Substitutions in a nanobody against an enoyl reductase domain

The target was an enoyl reductase (ER) domain-containing protein from Alphaproteobacteria: MKGMTVEYLLNRTHKVQPGEDVLFWAASGGVGQLAGQWGRHLGARMIGVTSGPENCAAILKLGYADAIDRKREDVAARVRELTGGKGVSVVYDSVGAASFEASIKSLARYGLFVSFGATTGEAPPVPPSLLQKSGSLYFTRPTLADYVADRADLLASAAAVFDLVARGVLSVNINQRFPLAEVAAAHRALESGQTTGSTVLIP

The starting nanobody, numbered sequentially along its chain, was: QVQLQESGGGLVQPGGSLRLSCAASGSTFSDYDMGWYRQPPGKQREWVATILFSGFIIYADSVKGRFAISRDNAKNTVYLQMNDLKPEDTAVYYCNANLGRRSSWGQGTQVTVSS

Predicted structure:
Amino acid sequence: MKGMTVEYLLNRTHKVQPGEDVLFWAASGGVGQLAGQWGRHLGARMIGVTSGPENCAAILKLGYADAIDRKREDVAARVRELTGGKGVSVVYDSVGAASFEASIKSLARYGLFVSFGATTGEAPPVPPSLLQKSGSLYFTRPTLADYVADRADLLASAAAVFDLVARGVLSVNINQRFPLAEVAAAHRALESGQTTGSTVLIP
Amino acid sequence: QVQLQESGGGLVQPGGSLRLSCAASGSTFSDYDMGWYRQPPGKQREWVATILFSGFIIYADSVKGRFAISRDNAKNTVYLQMNDLKPEDTAVYYCNANLGRRSSWGQGTQVTVSS
């Protein structure tokens, strides 16, 4: 689940490119830990937000290029320092109300605000003029269910996660185990789909 | 590309005020996001304030409430009003402009806060 969340966020909601500056909230959480590793693999400069010096040190070991301690630092200010004034091209924000303003202020022109959770409550209403004034921003609120509703997409997402685990890009732990039966079912379903005219877990 | 020239630096006593100006020349100033940075003696350059092309403003925590950034697109100029100056505000202040991949920096102006 967490692996497929990272897969669709970094590959499909926004296709993260090498050299991009990416801000990721809750970087020491389960999704955030995988996002750091995956984003580094994609060649992005991952900037993680967490709290406390221990969490900051931990996410730096996981592949984040920079860590921001939201309890000691102004997040938007640090983003501007780290990016030479440009801001980030995408913000992945699972925090909601508490992080909304900092996320808006951290975005570069034409940047994308990805709201994928609301652990501190829903973000405030977003008037269209705020998006315009803050740099012609894009805003989206995705859900995993939509990104894996098609069986082929589900199987491709699971296979992408499994591939990176097998290659050692993502750390495997007990909370990240994939059921062997689901992987086998995914492989078999793709073979069936290929005889009917699709697709593609071929990397 | 824009070329940037800062002015207005100088020596001021603690608690005093200065207004920095950054004159831009070249194309389309109104499209640029403008910022002020500073480099204290012996330290790395740090961010101070940003004003987007739209007028949206962001400050570093260390200057919030004391400094005010503004822009005048008709004059192709960005300002930094610095009030209640402290010795730790001593630095070379740089103007910065960004538009997509275009990035420009001025040569800087010295601000010294000393009794």
């Amino acid at each position: 689940m967490k692996g497929m969340t990272v897969e669709y966020l970094l590959n499909r909601t926004h296709k993260v490119q090498p050299g991009e500056d990416v801000l990721f909230w809750a970087a020491s959480g389960g999704v955030g830990q995988l996002a750091g590793q995956w984003g580094r693999h994609l060649g992005a400069r991952m900037i993680g937000v967490t709290s406390g010096p221990e969490n900051c040190a931990a996410i730096l070991k996981l592949g984040y290029a920079d860590a921001i301690d939201r309890k000691r630092e102004d997040v938007a200010a640090r983003v501007r320092e780290l990016t030479g004034g440009k801001g980030v091209s995408v913000v992945y924000d699972s925090v909601g109300a508490a992080s909304f303003e900092a996320s808006i202020k951290s975005l570069a022109r034409y940047g994308l605000f990805v709201s994928f959770g609301a652990t501190t409550g829903e973000a405030p209403p977003v008037p269209p003029s705020l998006l315009q004034k803050s740099g012609s921003l894009y805003f989206t609120r995705p859900t995993l269910a939509d990104y894996v509703a098609d069986r082929a997409d589900l199987l491709a997402s699971a296979a992408a996660v499994f591939d990176l685990v097998a290659r050692g890009v993502l750390s495997v732990n007990i909370n990240q185990r994939f059921p062997l039966a689901e992987v086998a079912a995914a492989h078999r379903a793709l073979e069936s789909g290929q005889t009917t005219g699709s697709t593609v877990l071929i990397p | 590309q824009v070329q940037l020239q800062e002015s207005g630096g100088g020596l001021v006593q603690p608690g005093g005020s200065l207004r920095l100006s950054c004159a831009a020349s070249g194309s389309t100033f109104s499209d640029y996001d403008m910022g002020w940075y500073r480099q204290p003696p012996g330290k790395q350059r740090e961010w101070v304030a940003t004003i987007l092309f739209s007028g949206f403003i962001i400050y570093a925590d260390s200057v919030k409430g004391r400094f005010a950034i503004s822009r005048d697109n008709a004059k192709n100029t960005v300002y930094l009003q610095m009030n209640d100056l402290k010795p730790e505000d001593t630095a070379v202040y740089y103007c910065n402009a960004n538009l997509g991949r275009r990035s420009s920096w001025g040569q800087g102006t010295q601000v010294t806060v000393s009794s």

All structures and binding effects described here were computed, and none was measured.

The first design, N98Q+S103D in CDR3, was predicted to improve binding over the starting nanobody. Binder S103 had only grazed target K86, whereas D103 formed a salt bridge with that loop lysine. Q98 gave up the hydrogen bond N98 had made to the target's G84 backbone, and the pose shifted. The new charge pair was a plausible cause, though neither substitution was tested alone. This design became the reference, the best so far and the base for further substitutions.

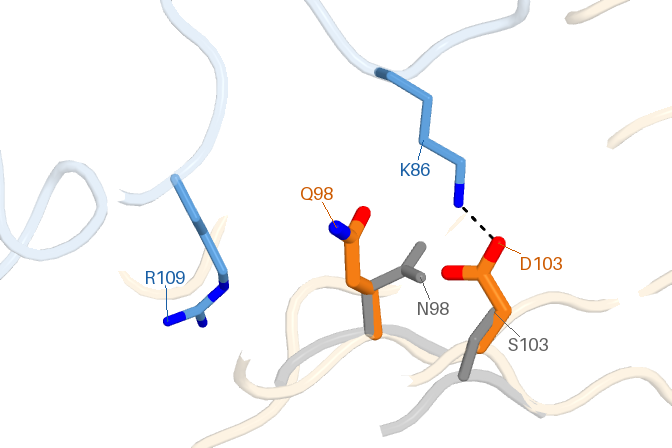
N98Q+S103D near target K86 and R109, with the old binder laid onto the new pose, old side chains in gray, new ones in orange and target residues in blue. Dashes in these pictures mark polar contacts in a single prediction; some don't hold up in repeat predictions, and the text doesn't count them.

S54N, in CDR2, was predicted to impair binding severely. Binder S54 had rested against target K133, with a hydrogen bond joining their backbones, but the asparagine variant had no reliable pose. So close an approach may have left little room for a larger side chain.

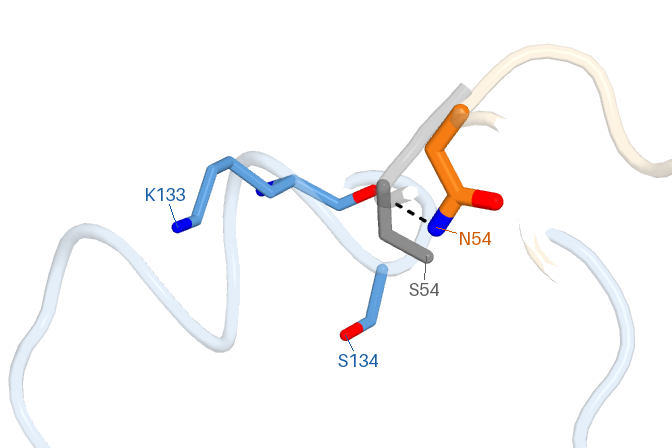
S54N beside target K133 and S134.

With F53A, also in CDR2, the modelled interface improved greatly. The phenylalanine had lain against target K133, which alanine hardly reached, while binder F56 gained contact with target I104. Removing the ring may have let the loop settle closer to the target's helices. F53A was carried forward in the reference.

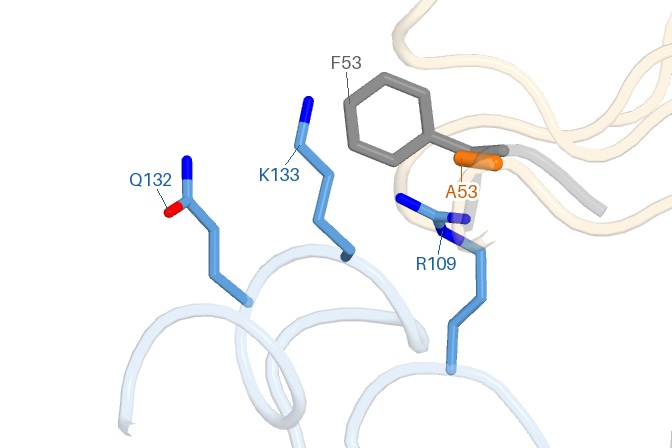
F53A with target R109, Q132 and K133.

D31Y+L52Y, in CDR1 and CDR2, was predicted to be very harmful. Binder Y31 made a backbone hydrogen bond to target R109, and Y52 hydrogen-bonded to target R80 and touched S134, where the old residues had made only glancing contact. However, the pose shifted, binder Y37 and W47 lost contacts with the target's G84 and G85, and binder E46 approached the like-charged target E81. These costs apparently outweighed the new bonds.

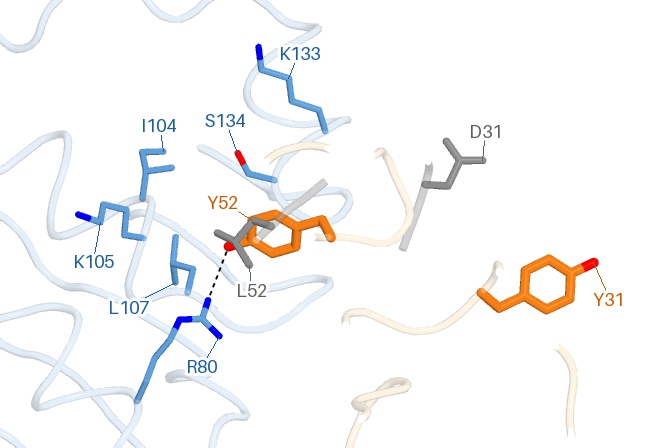
L52Y+D31Y, with target R80, I104, K105, L107, K133 and S134 drawn.

Q98D made the modelled interface deteriorate sharply. Binder Q98 had only skimmed target G85, K86 and R109, yet the aspartate variant could not be placed with confidence. Those basic neighbours might seem to invite an acid, and the contacts did not explain the result. One possibility was the cost of partly burying a charge near backbone carbonyls.

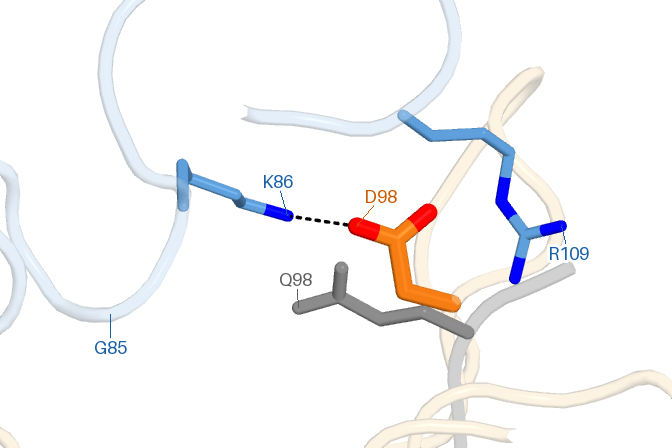
Q98D near target G85, K86 and R109.

G100S, in CDR3, was predicted to be harmless, with no real gain. The glycine had lain loosely by target R109 and Y110, and serine added a hydrogen bond to Y110. Such a bond may gain little when it merely replaces bonds to water. The reference kept its glycine.

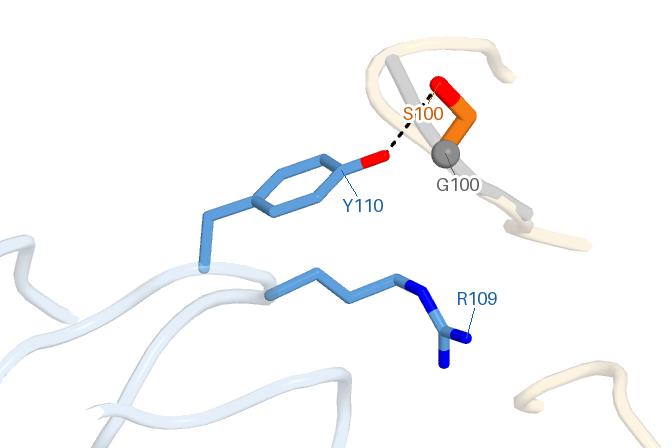
G100S next to target R109 and Y110.

The CDR2 pair L52Y+I58R was predicted to impair binding greatly. Binder L52 had scarcely met target R80, but I58 had nestled among target A76, A77, R80 and K105, and the variant had no dependable pose. Arginine could have been repelled by the basic residues there, although L52Y, already part of a losing design, could also have been responsible.

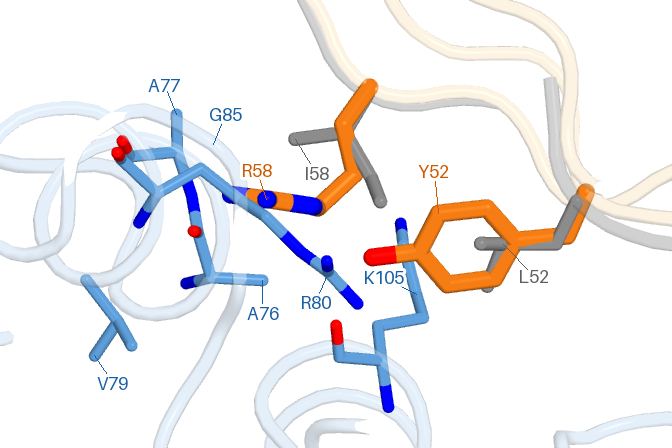
I58R+L52Y laid onto the earlier pose, with target A76, A77, V79, R80, G85 and K105.

Under S54G+I58T, the modelled interface deteriorated markedly. Binder G54 lost serine's packing and backbone hydrogen bond with target K133, and T58 only brushed the patch that isoleucine had filled. Binder F56 gained contact with target L130, but that apparently did not compensate for loosening CDR2 at both positions.

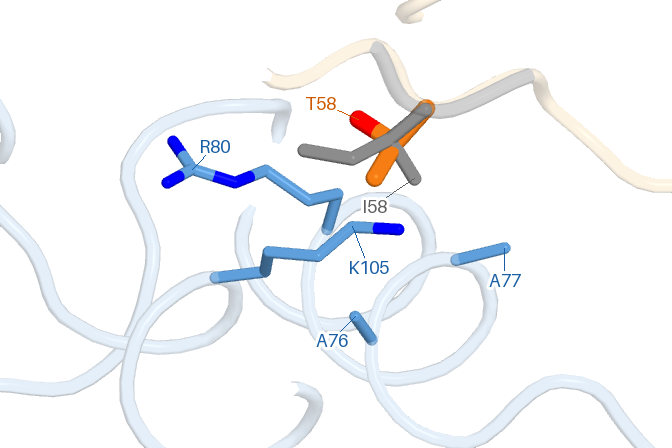
I58T among target A76, A77, R80 and K105.

L52M+Y59I, in CDR2, was predicted to be helpful. Binder M52 settled against target S134, which leucine had not, while position 59 stayed in marginal contact with target A77. Binder F56 also reached target L130, and the backbone of binder I57 hydrogen-bonded to target K105. Methionine's flexible, unbranched chain may have suited the space, though the credit belonged to the pair. Both substitutions entered the reference.

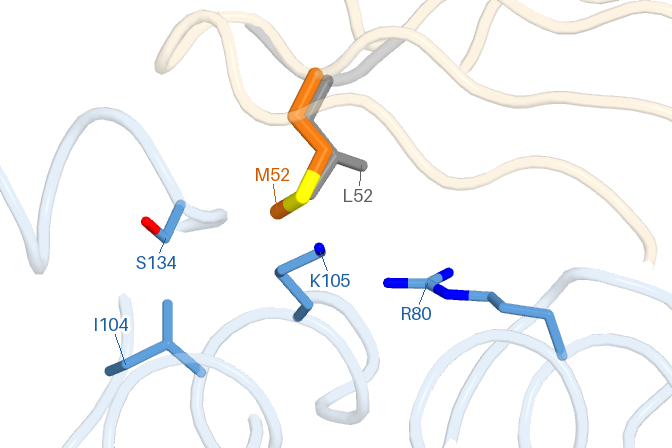
L52M with target R80, I104, K105 and S134.

A53Y+I58L was predicted to be strongly harmful. Binder Y53 leaned on target R109, where alanine had lightly touched K133, and L58 retained only K105 from isoleucine's patch. The pose shifted, costing the backbone-to-backbone bond between binder S54 and target K133 and the contact of binder F56 with target E101. The result fitted the earlier benefit of removing a ring from position 53, but leucine's different branching may also have mattered.

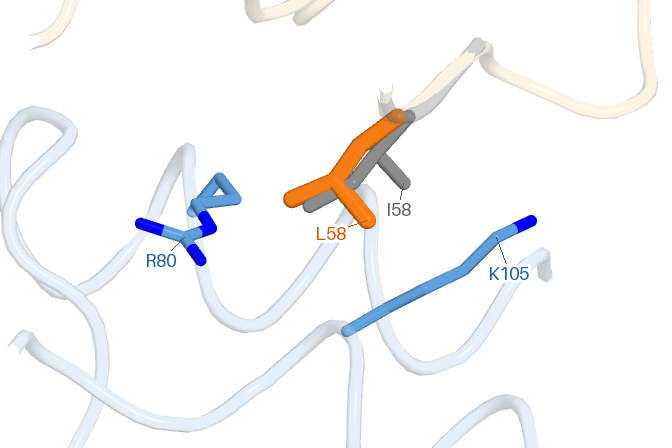
I58L by target R80 and K105, with the old binder laid onto the new pose.

Q98D, tried again on the updated reference, was predicted to impair binding severely. Glutamine's light contacts with target G85, K86 and R109 once more gave way to an uncertain pose, so the changes in CDR2 had not made aspartate acceptable.

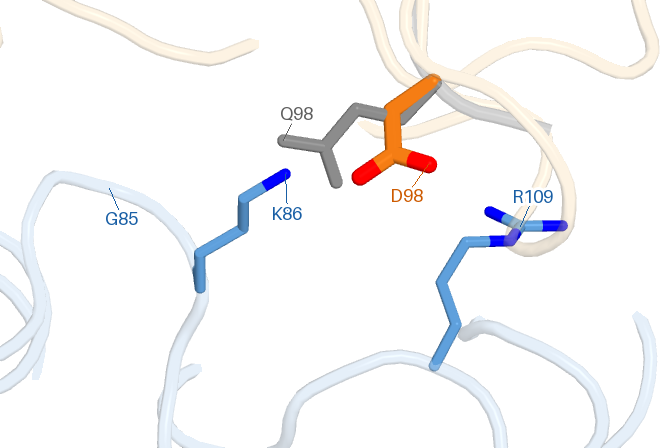
Q98D laid onto the earlier pose, near target G85, K86 and R109.

With S54G+I59Y, the modelled interface deteriorated. Binder G54 kept the backbone hydrogen bond to target K133 this time but lacked serine's packing, and binder M52 lost its contact with target S134. The restored Y59 hardly touched target A77, just like isoleucine. The missing serine side chain was a plausible cause, but an indirect effect of position 59 remained possible.

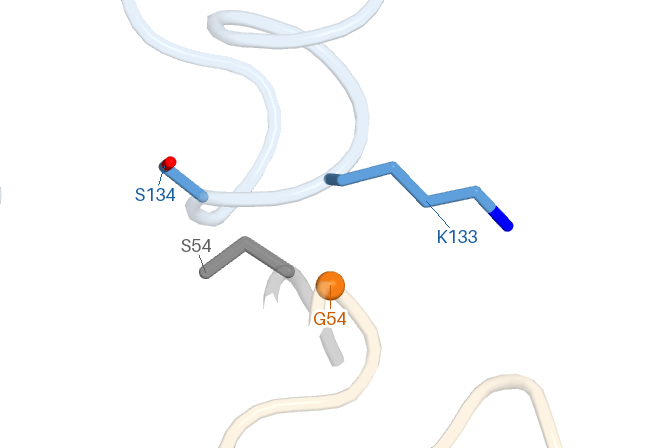
S54G alongside target K133 and S134.

D33V, in CDR1, was predicted to be harmful. Binder D33 had formed a salt bridge with target R109, whereas valine only grazed target R109, K133 and G135. The bridge from binder D103 to target K86 also disappeared, as did the contact of binder I58 with target R80. New contacts from binder M52 and A53 did not make up the loss, suggesting that the acid helped anchor the whole interface.

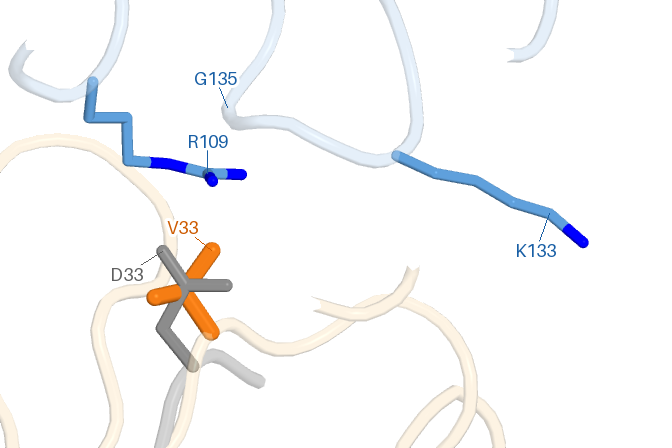
D33V with target R109, K133 and G135.

I58T on its own was predicted to impair binding. Threonine still sat against target A76 and A77 but lost R80 and K105, and binder D61 came near the like-charged target E73. Long basic side chains have nonpolar stems, which isoleucine probably covered better than the smaller, more polar threonine.

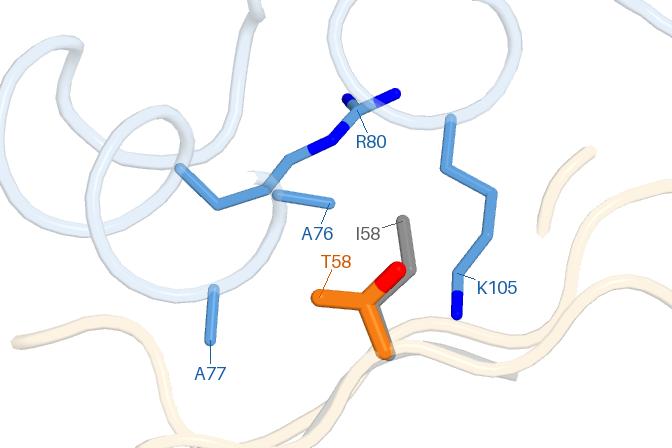
I58T facing target A76, A77, R80 and K105.

S54T+G100K caused the modelled interface to deteriorate badly. Binder S54 had been bonded to target K133 and G100 had lain near target R109 and Y110, but the variant yielded no trustworthy pose. Threonine's extra methyl group might have crowded position 54, or lysine might have been repelled by R109, and this design could not separate the two.

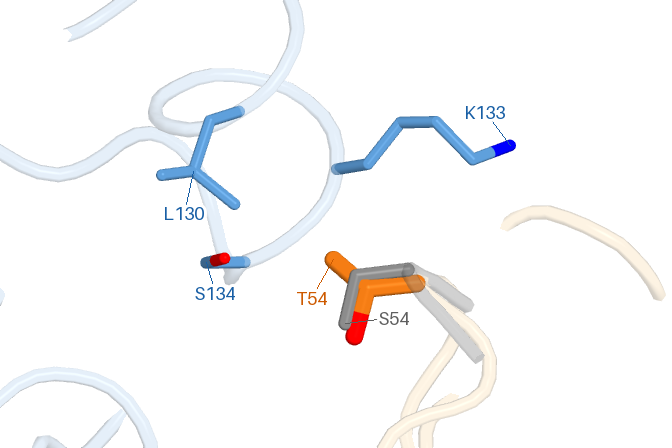
S54T near target L130, K133 and S134.

A53G left predicted binding essentially unchanged. Glycine, like alanine, made only faint contact with target K133, and binder M52 gained contact with target K105. The methyl group seemed dispensable, consistent with this position mainly needing to stay small. Alanine remained in the reference.

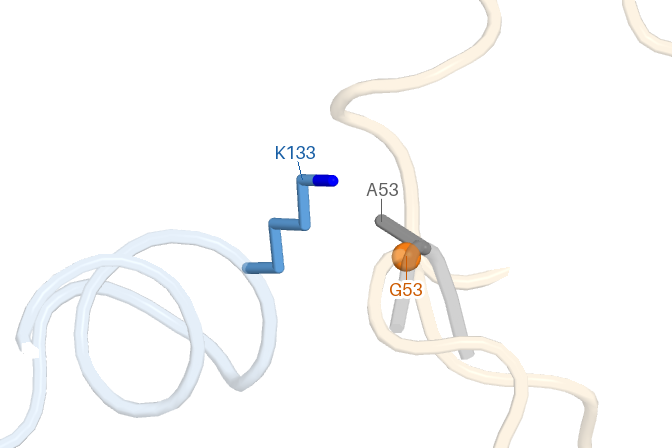
A53G beside target K133.

F56T+Q98E, in CDR2 and CDR3, was predicted to be very harmful. Binder F56 had spread across target E101, I104, K105 and L130, while Q98 had lightly touched G85, K86 and R109, and no credible pose emerged without them. Losing the ring's broad nonpolar surface was one likely cost, but an acid at position 98 had already been disruptive alone.

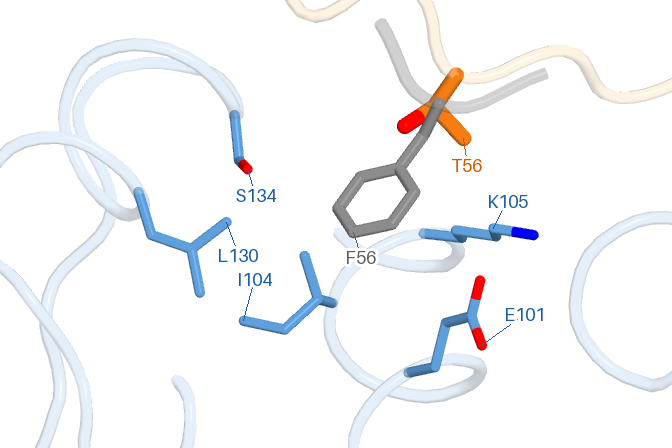
F56T with target E101, I104, K105, L130 and S134.

Q98N+D103S, which restored the starting CDR3, was predicted to impair binding greatly. Binder S103 had no stable target contact in place of the salt bridge to K86, and N98 only grazed target R109. This supported the value of the Q98 and D103 pair without dividing the credit between them.

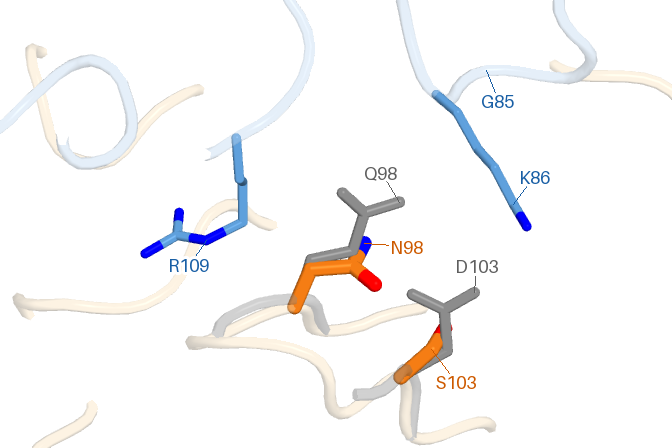
Q98N+D103S near target G85, K86 and R109.

The best design overall carried L52M+F53A+Y59I+N98Q+S103D. It had a confidently modelled interface and was predicted to bind far better than the starting nanobody.

Its sequence was: QVQLQESGGGLVQPGGSLRLSCAASGSTFSDYDMGWYRQPPGKQREWVATIMASGFIIIADSVKGRFAISRDNAKNTVYLQMNDLKPEDTAVYYCNAQLGRRDSWGQGTQVTVSS

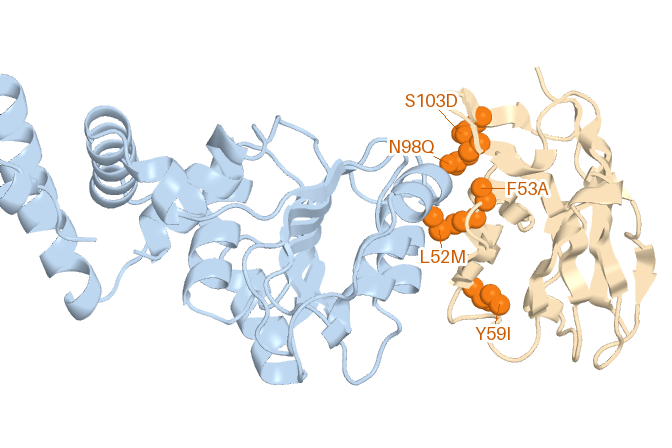
The whole final complex, with the target in pale blue, the binder in pale orange and the side chains that differ from the start as orange spheres.

For this target, the predictions favored acids placed against its basic loop residues, with binder D33 at target R109 and binder D103 at target K86. Along the helices they favored nonpolar packing: isoleucine at binder position 58 against target A76, A77, R80 and K105, and, on less direct evidence, phenylalanine at 56 over target I104 and L130 and methionine at 52 against target S134. Near target K133, they favored alanine or glycine at binder position 53 and serine at 54. The binder's framework Y37 and W47 also contacted the target around G85, and its K64 paired with target D74, though none of these was varied.

The predictions argued against aromatic bulk at binder position 53, replacing the serine at 54 or the isoleucine at 58, and removing the acid at 33. They favored neutral glutamine over an acid at 98, despite the positive charges nearby. Tyrosine at 52 appeared only in losing pairs, and added hydrogen bonds did not by themselves improve the modelled interface.